Student: Our target is a cupin domain-containing protein from Prolixibacteraceae. The site consists mostly of loops, with several aromatic residues and some charged ones.

The target sequence: MNLRKILTVIIVFGMIQSYAQKNMEAEVKTLQLEENGNFPNNSGLPVLLYKDVFRFEGKDPASNIERVFDENNWGGSWRNGIYNFQHYHSTAHEALGVYGGWAEVQLGGSGSEIVRIEKGDLVVLPVGTAHKRIDSGDGFAVVGAYPDGQQWDMNYGKAEEVQPAKENISKVKLPENDPVFGRDGKMFEFWK

The starting minibinder, 63 residues long: DKIKEALEKLVKAVKNAKSNGEAMKVIESLYELYEEADDNGDDENRAAVKAKMKELFKKYKPQ

Predicted starting complex, target first:
């Protein structure tokens, strides 16, 4: 094997190790939510909070997140914020990539935990997870996406929603890929 | 009635919104109206506001 082939192998191997190291080193906090009144949440899958996992280049930081999500088949994406009322999707998992500012988000319905998220962070909401923006600043902005062609619905925590929502939640499959790290991503340490 | 009048005003505001952020704020006001109708037991207005919100979610994706 000549010197150019050896250098090529070393560069490729270094890139593979760097990616694997970033995946293993990703700071992920989990939040297990249980049913809360008329909010089913997801007792089988925790919310995942990834710290500072996006890289932003160029003039359109949202496009960096959209590209990463699309590469992992998390699509149907949109650029906006998080609504200021409790809501959940019973038919799709959701990933939220923060490309601007910060927010405090209540996860799981009334009285449940409030978490802070900011530019660079990823939130992965298992299907059924209630969420609400409590506060925000510095131009809070997210890209939201859904895995594997899953289609969302809207639920507001009303009693008549609970049984249909639980039926839907039970049918939603695990994603094929972590929204950032792909097939072998850190999500699969927690979502089984 | 007050809820029907407010609904009409908010629908016009969504149509005139110049950005997704502006539309989002109007949709949040529609939700407040939905909660008011629900709290009052006003089934007709609750259904009307909910139907309008569902229509607008098709245009402005939830987050």
């Amino acid at each position: 094997m000549n010197l150019r082939k050896i250098l090529t192998v070393i560069i490729v191997f270094g890139m593979i190790q760097s990616y694997a190291q970033k995946n293993m080193e990703a700071e992920v906090k989990t939040l297990q939510l249980e049913e809360n009144g008329n909010f089913p949440n997801n007792s089988g899958l925790p919310v995942l909070l990834y710290k500072d996992v996006f890289r932003f280049e160029g003039k359109d930081p949202a496009s960096n997140i959209e590209r990463v999500f699309d590469e992992n088949n998390w699509g149907g994406s949109w650029r906006n914020g998080i609504y200021n009322f409790q809501h959940y999707h019973s038919t799709a998992h959701e990933a939220l990539g923060v490309y601007g500012g910060w927010a405090e988000v209540q996860l799981g319905g009334s009285g449940s935990e409030i978490v802070r998220i900011e530019k660079g962070d990823l939130v992965v909401l298992p299907v059924g997870t209630a969420h609400k923006r409590i506060d925000s600043g510095d131009g809070f902005a997210v890209v939201g996406a859904y895995p594997d062609g899953q289609q969302w619905d809207m639920n507001y925590g009303k009693a008549e929603e609970v049984q249909p929502a639980k039926e839907n939640i039970s049918k939603v499959k695990l994603p094929e890929n972590d929204p950032v790290f792909g097939r072998d991503g850190k999500m699969f340490e927690f979502w089984k | 009635d007050k809820i029907k009048e407010a609904l009409e005003k908010l629908v016009k505001a969504v149509k005139n919104a110049k950005s997704n952020g502006e539309a989002m704020k109007v949709i949040e006001s529609l939700y407040e109206l939905y909660e008011e109708a629900d709290d009052n037991g006003d089934d007709e207005n609750r259904a009307a506001v909910k139907a309008k919100m569902k229509e607008l979610f098709k245009k402005y994706k939830p987050q």

How should I read the results?

Tutor: All structures and effects on binding are computed estimates, untested by experiment. Each round compares one binder mutation with the current lead, the best design so far. Residues belong to the binder unless we call them the target's.

Student: In helix 2, E28 touches target Y83, N84 and F85, hydrogen-bonds to N84 and forms a salt bridge with target R133. Should we expect E28N to improve the binder?

Tutor: No, expect a large decline. Asparagine keeps only the contact with target N84 and a hydrogen bond to its backbone. The shorter side chain may cover too little of this loop.

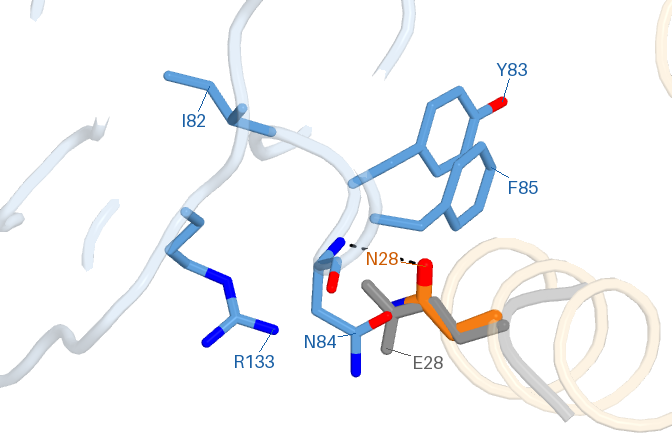
E28N beside target Y83, N84, F85 and R133, with the old side chain gray, the new one orange and target residues blue. Dashes in these pictures mark polar contacts in a single prediction; the text follows the consensus of the predictions, so the two can differ.

Student: M53, in helix 3, rests against target Y156. Does M53W push affinity up or down?

Tutor: Far down, the prediction says. Tryptophan touches both target Y156 and F85, so lost contacts don't explain it. Its rigid bulk may fit poorly where methionine can flex.

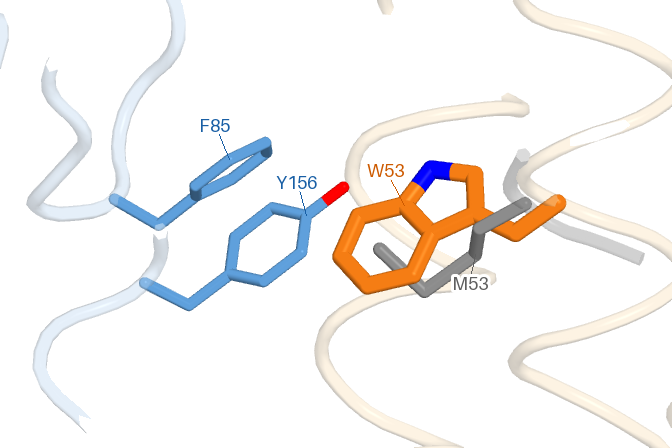
M53W with target F85 and Y156.

Student: R46, also in helix 3, forms a salt bridge with target E160. What's the likely effect of R46K?

Tutor: Likely no real change, so R46 stays. Lysine makes the same bridge, which suggests that either positive side chain serves.

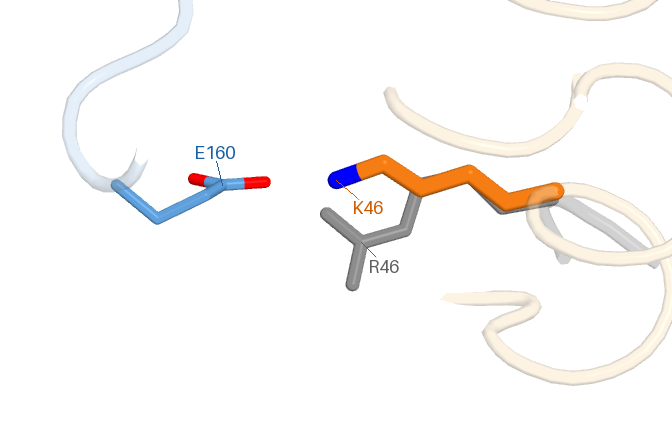
R46K with target E160.

Student: Y34, in helix 2, lies against target K158. What's the binding outcome of Y34D?

Tutor: A large predicted reduction. Despite its opposite charge, aspartate finds no lasting contact with that lysine or anything else on the target. R46 also loses its bridge to target E160 and sits near the like-charged target K158. The ring may help hold this charged region in register.

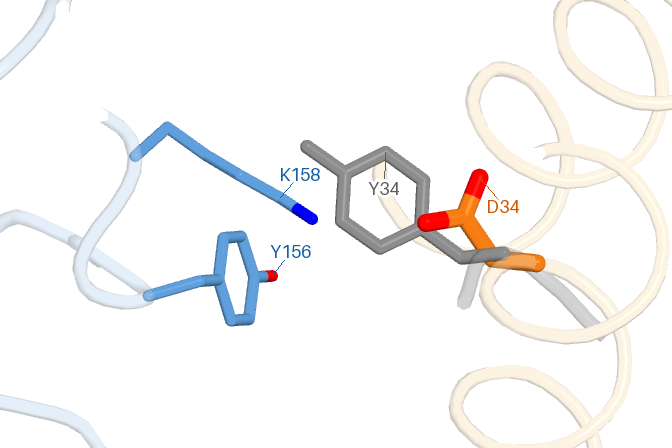
Y34D with target Y156 and K158.

Student: If we replace that same ring through Y34V, should we expect an improvement?

Tutor: No, expect a decline, though a milder one. Valine also makes no steady contact, and the R46 bridge again disappears. Both replacements are probably too short to lie along the hydrocarbon stem of target K158.

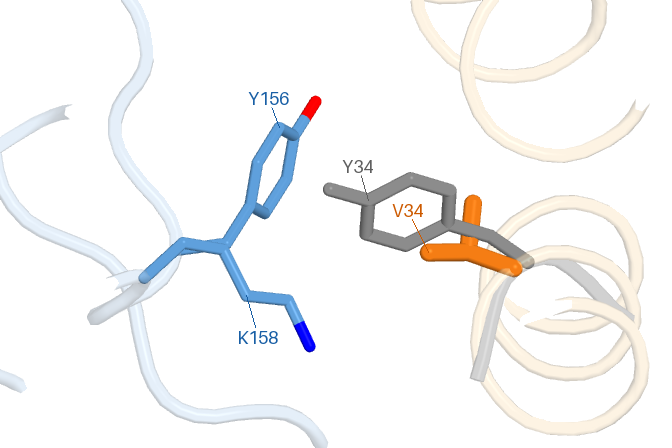
Y34V with target Y156 and K158.

Student: Y31, in helix 2, meets target F85 and Y156. Which way do you think Y31I moves affinity?

Tutor: Down, as modeled. Isoleucine still touches both, so the partners alone don't explain it. A flat ring plausibly fits those two aromatic side chains better than a branched aliphatic group does.

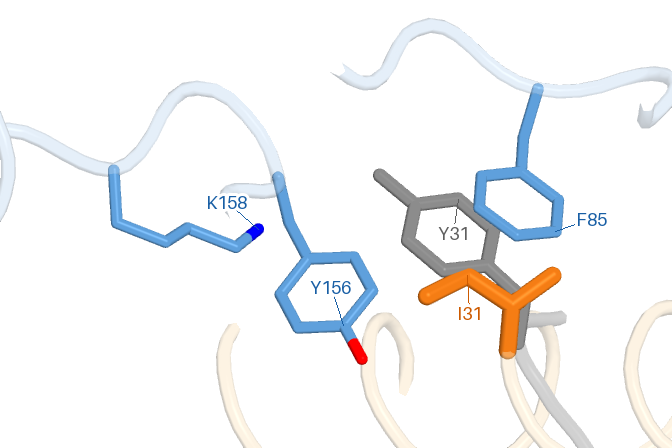
Y31I with target F85, Y156 and K158.

Student: V14 sits in helix 1, with no steady target contact. What is V14A likely to do?

Tutor: Likely a gain in binding, and this variant becomes the current lead. Alanine doesn't touch the target either, so contacts offer no explanation. A smaller residue that favors helices might help the binder's own fold.

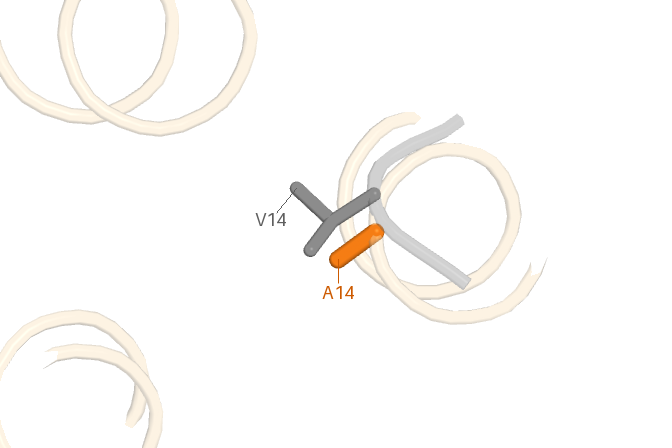
V14A, with no target residue near enough to draw.

Student: In the binder's tail loop, K61 leans on target W78 and W152. With A14 in place, what comes of K61I?

Tutor: No meaningful shift is predicted, so K61 stays. Isoleucine keeps target W78, loses W152 and hydrogen-bonds through its backbone to target Y83. Q63 gains contact with target I82 and hydrogen bonds to the backbone of target G81 and Y83. Gains and losses may cancel.

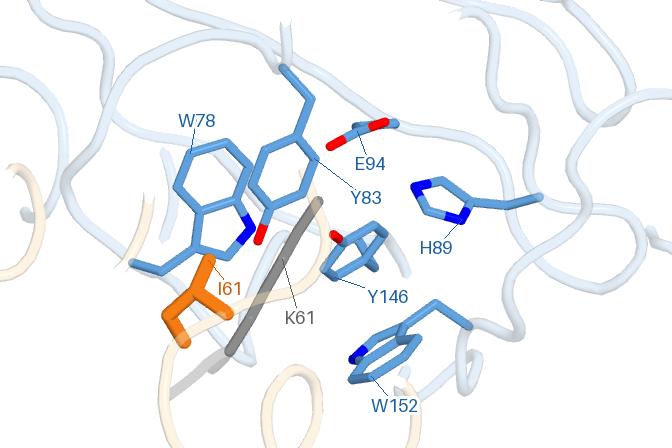
K61I with target W78, Y83, H89 and W152.

Student: L7, in helix 1, has no steady contact with the target. Would L7F improve the binder?

Tutor: Yes, improvement is expected, and L7F joins V14A in the current lead. Phenylalanine stays off the target, but the tail's contacts change. The backbones of K61 and P62 gain hydrogen bonds to target Y83 and H87, respectively, and P62 trades target W78 for H89. M24 loses target N80. Altered packing within the binder may seat the tail better.

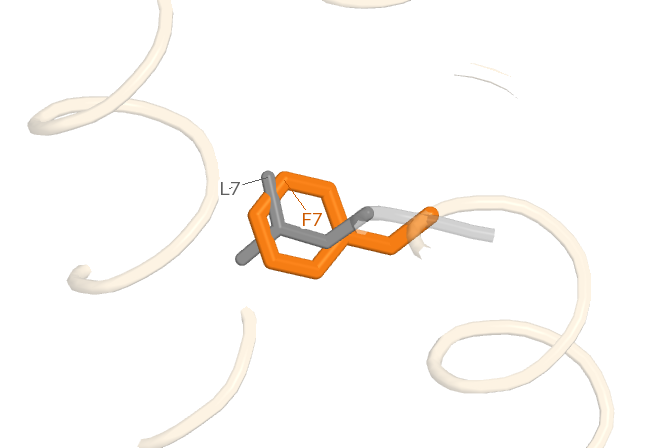
L7F, with no target residue near enough to draw.

Student: I27, in helix 2, now touches target Y83 and F85. Does I27L send affinity up or down?

Tutor: Down, by the prediction. Leucine keeps target Y83 but loses F85. N20 and M24 pick up target N80, while E28 loses a hydrogen bond to target N84, and K61 loses target W78 and Y83. Leucine and isoleucine are the same size, so shape seems to matter.

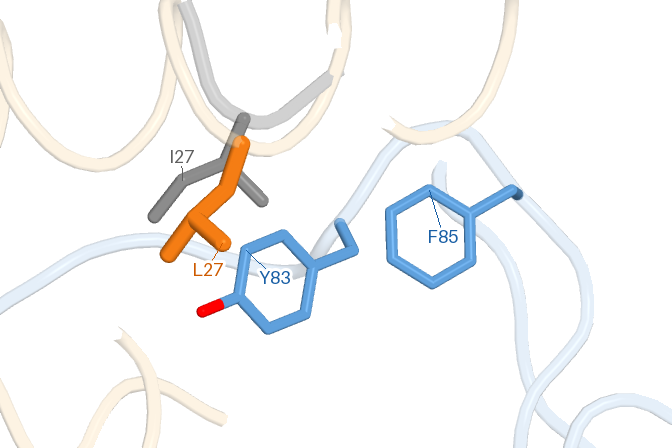
I27L with target Y83 and F85.

Student: And the likely effect of I27V, against those same two rings?

Tutor: Likely a loss in binding. Valine touches both, and M24 gains target N80, but hydrogen bonds disappear from E28 to target N84, K61 to target Y83 and P62 to target H87. The two rounds suggest that isoleucine's length and branching together set how the binder sits.

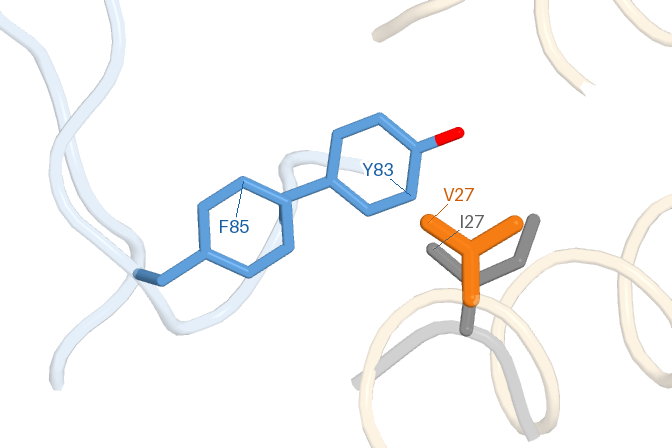
I27V with target Y83 and F85.

Student: In the tail, P62 contacts target H89, W152 and M154, and its backbone hydrogen-bonds to target H87. How does binding fare with P62W?

Tutor: A reduction is expected. Tryptophan gives up those partners for target W78 and Y83. K61 loses its hold on both of these, and E28 loses a hydrogen bond to target N84. Compact, rigid proline probably shapes the tail to fit.

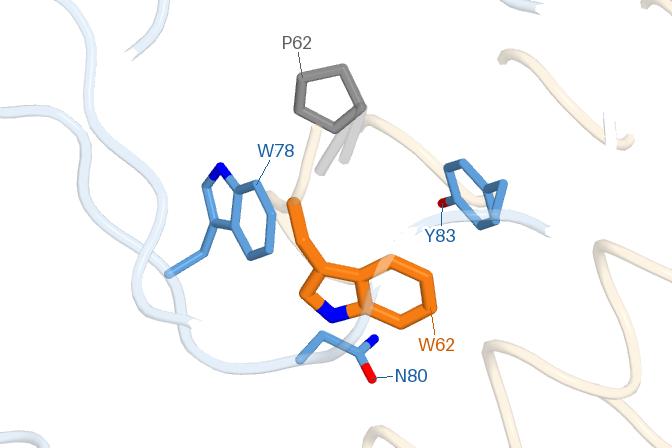
P62W with target W78, N80 and Y83, the old binder laid onto the new pose.

Student: E28 still touches target Y83, N84 and F85, with hydrogen bonds to N84 and the bridge to target R133. Should we expect E28F to help?

Tutor: Yes, expect an improvement, and E28F is carried into the current lead. Phenylalanine touches only target N84, without the polar bonds. Elsewhere, F57 gains target F85, P62 trades target M154 for W78, N20 moves its hydrogen bond from target R79 to N80, and M24 loses target G81.

So the salt bridge appears dispensable. The direct contacts don't explain why phenylalanine outdoes asparagine, but a broad ring may cover the loop better and let its neighbors settle.

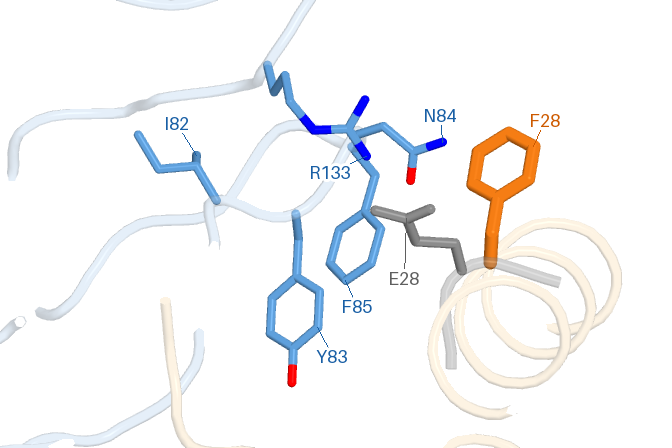
E28F with target Y83, N84, F85 and R133.

Student: Back to M53, still against target Y156. In your view, does M53V raise or lower affinity?

Tutor: It is predicted to lower it sharply. The variant can't be placed reliably on the target, so there are no new contacts to read. Valine may be too short and tryptophan too bulky for a space that suits slender methionine.

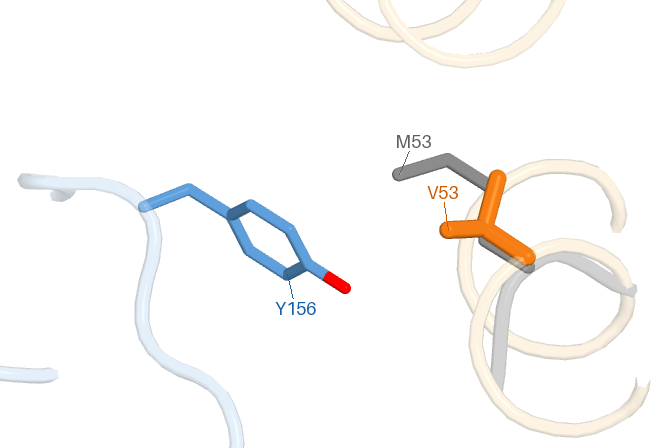
M53V with target Y156, the variant laid onto the earlier design's pose.

Student: R46 still pairs with target E160. What's the likely effect of R46K on the current lead?

Tutor: Again, likely no real change, and arginine stays. Lysine preserves the bridge. F28 gains contact with target F85, while D38 comes near the like-charged target E160, effects that may offset each other.

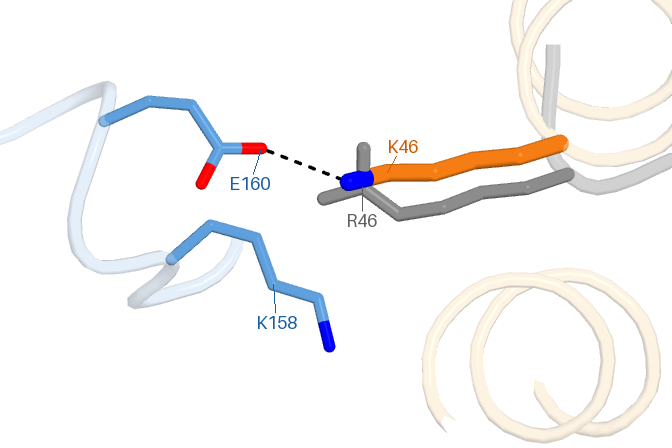
R46K with target K158 and E160.

Student: Q63 ends the tail, touching target W78 and N80 through Y83. It hydrogen-bonds to the backbone of target I82 and Y83, and through its own backbone to target H87 and H131. What's the outcome of Q63I?

Tutor: A predicted reduction in binding. Isoleucine touches target N80, G81, E94 and G144, with backbone hydrogen bonds to target Y83 and H87. N20 and M24 shift contacts, and F57 loses target F85 and Y156. A nonpolar side chain can't replace glutamine's hydrogen bonds, which may help position the binder.

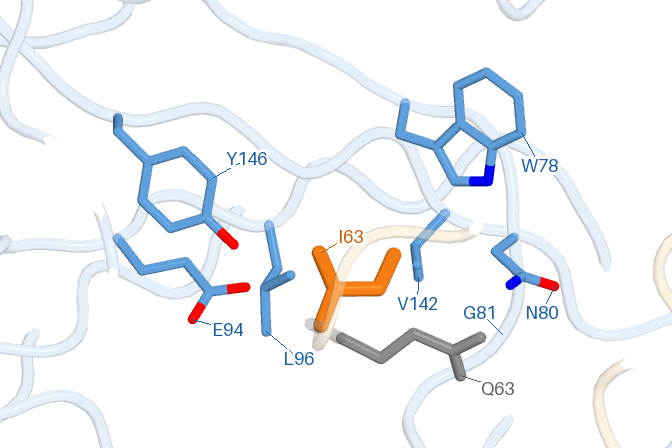
Q63I with target W78, N80, G81 and E94.

Student: F57, in helix 3, nestles among target Y83, F85, W152, M154 and Y156. If we introduce F57W, should the binder improve?

Tutor: No, expect a steep decline. No trustworthy bound arrangement emerges. This hydrophobic pocket probably accommodates phenylalanine with little room for a second ring.

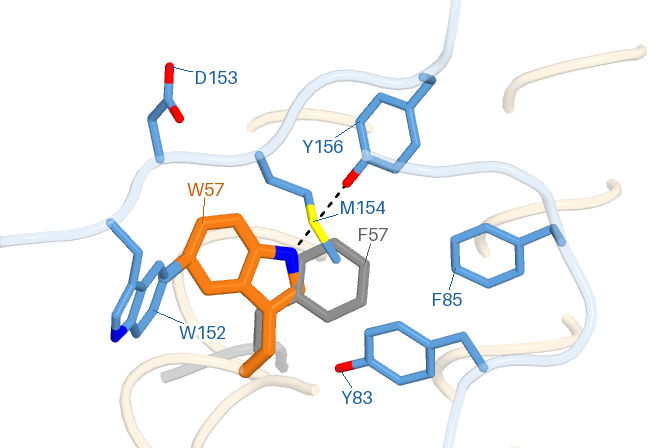
F57W with target Y83, F85, W152, M154 and Y156.

Student: K61 now touches target W78, and its backbone hydrogen-bonds to target Y83. Does K61L push affinity up or down?

Tutor: Far down, as computed, and the binder's placement is too uncertain to show why. Isoleucine is tolerated here in an earlier lead, so lost charge alone is a weak explanation. Side-chain shape or the mutations added since could be responsible.

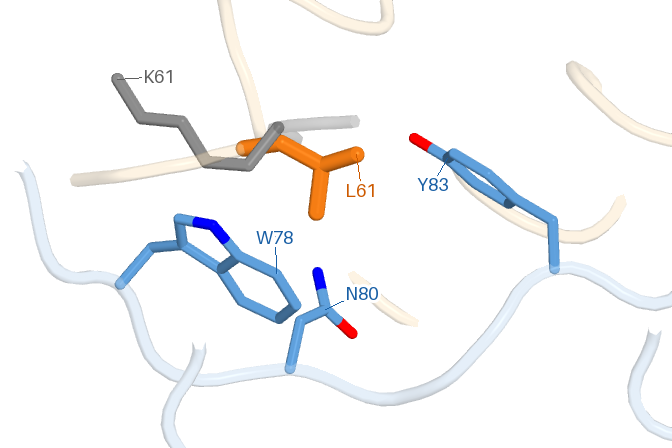
K61L with target W78, N80 and Y83, the variant laid onto the earlier design's pose.

Student: Which design comes out best overall?

Tutor: The one carrying L7F, V14A and E28F, which is predicted to bind far better than the start.

Its sequence: DKIKEAFEKLVKAAKNAKSNGEAMKVIFSLYELYEEADDNGDDENRAAVKAKMKELFKKYKPQ

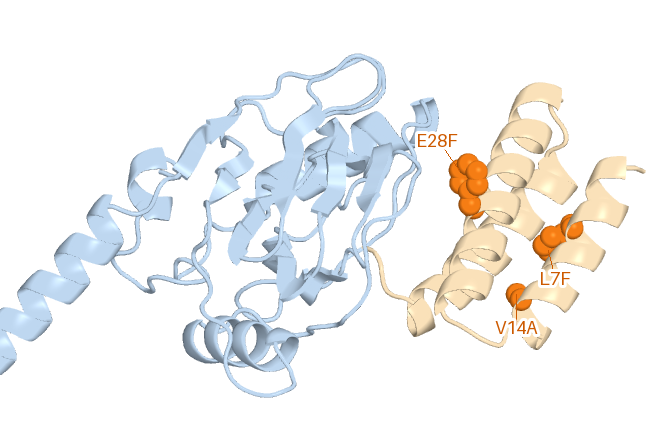
The whole final complex, with the target pale blue, the binder pale orange and the side chains of L7F, V14A and E28F as orange spheres.

Student: So what does this target want from a binder?

Tutor: The predictions favor closely fitted hydrophobic side chains against its aromatic loops. That means phenylalanine at binder position 57 in the pocket, isoleucine at 27 against target Y83 and F85, tyrosine at 31 against target F85 and Y156, and methionine at 53 against target Y156. Of the residues tried at 28, phenylalanine does best, beside target N84.

At the charged patch, they favor tyrosine at 34 along target K158, and arginine or lysine at 46 for target E160. E35 and D38 also pair with target K158, though no round tests them. In the tail they favor P62 and Q63, with lysine the safest choice at 61. Away from the interface, they favor F7 and A14.

They argue against tryptophan at 53, 57 or 62, against short side chains at 28, 34 or 53, and against assuming that leucine, isoleucine and valine are interchangeable.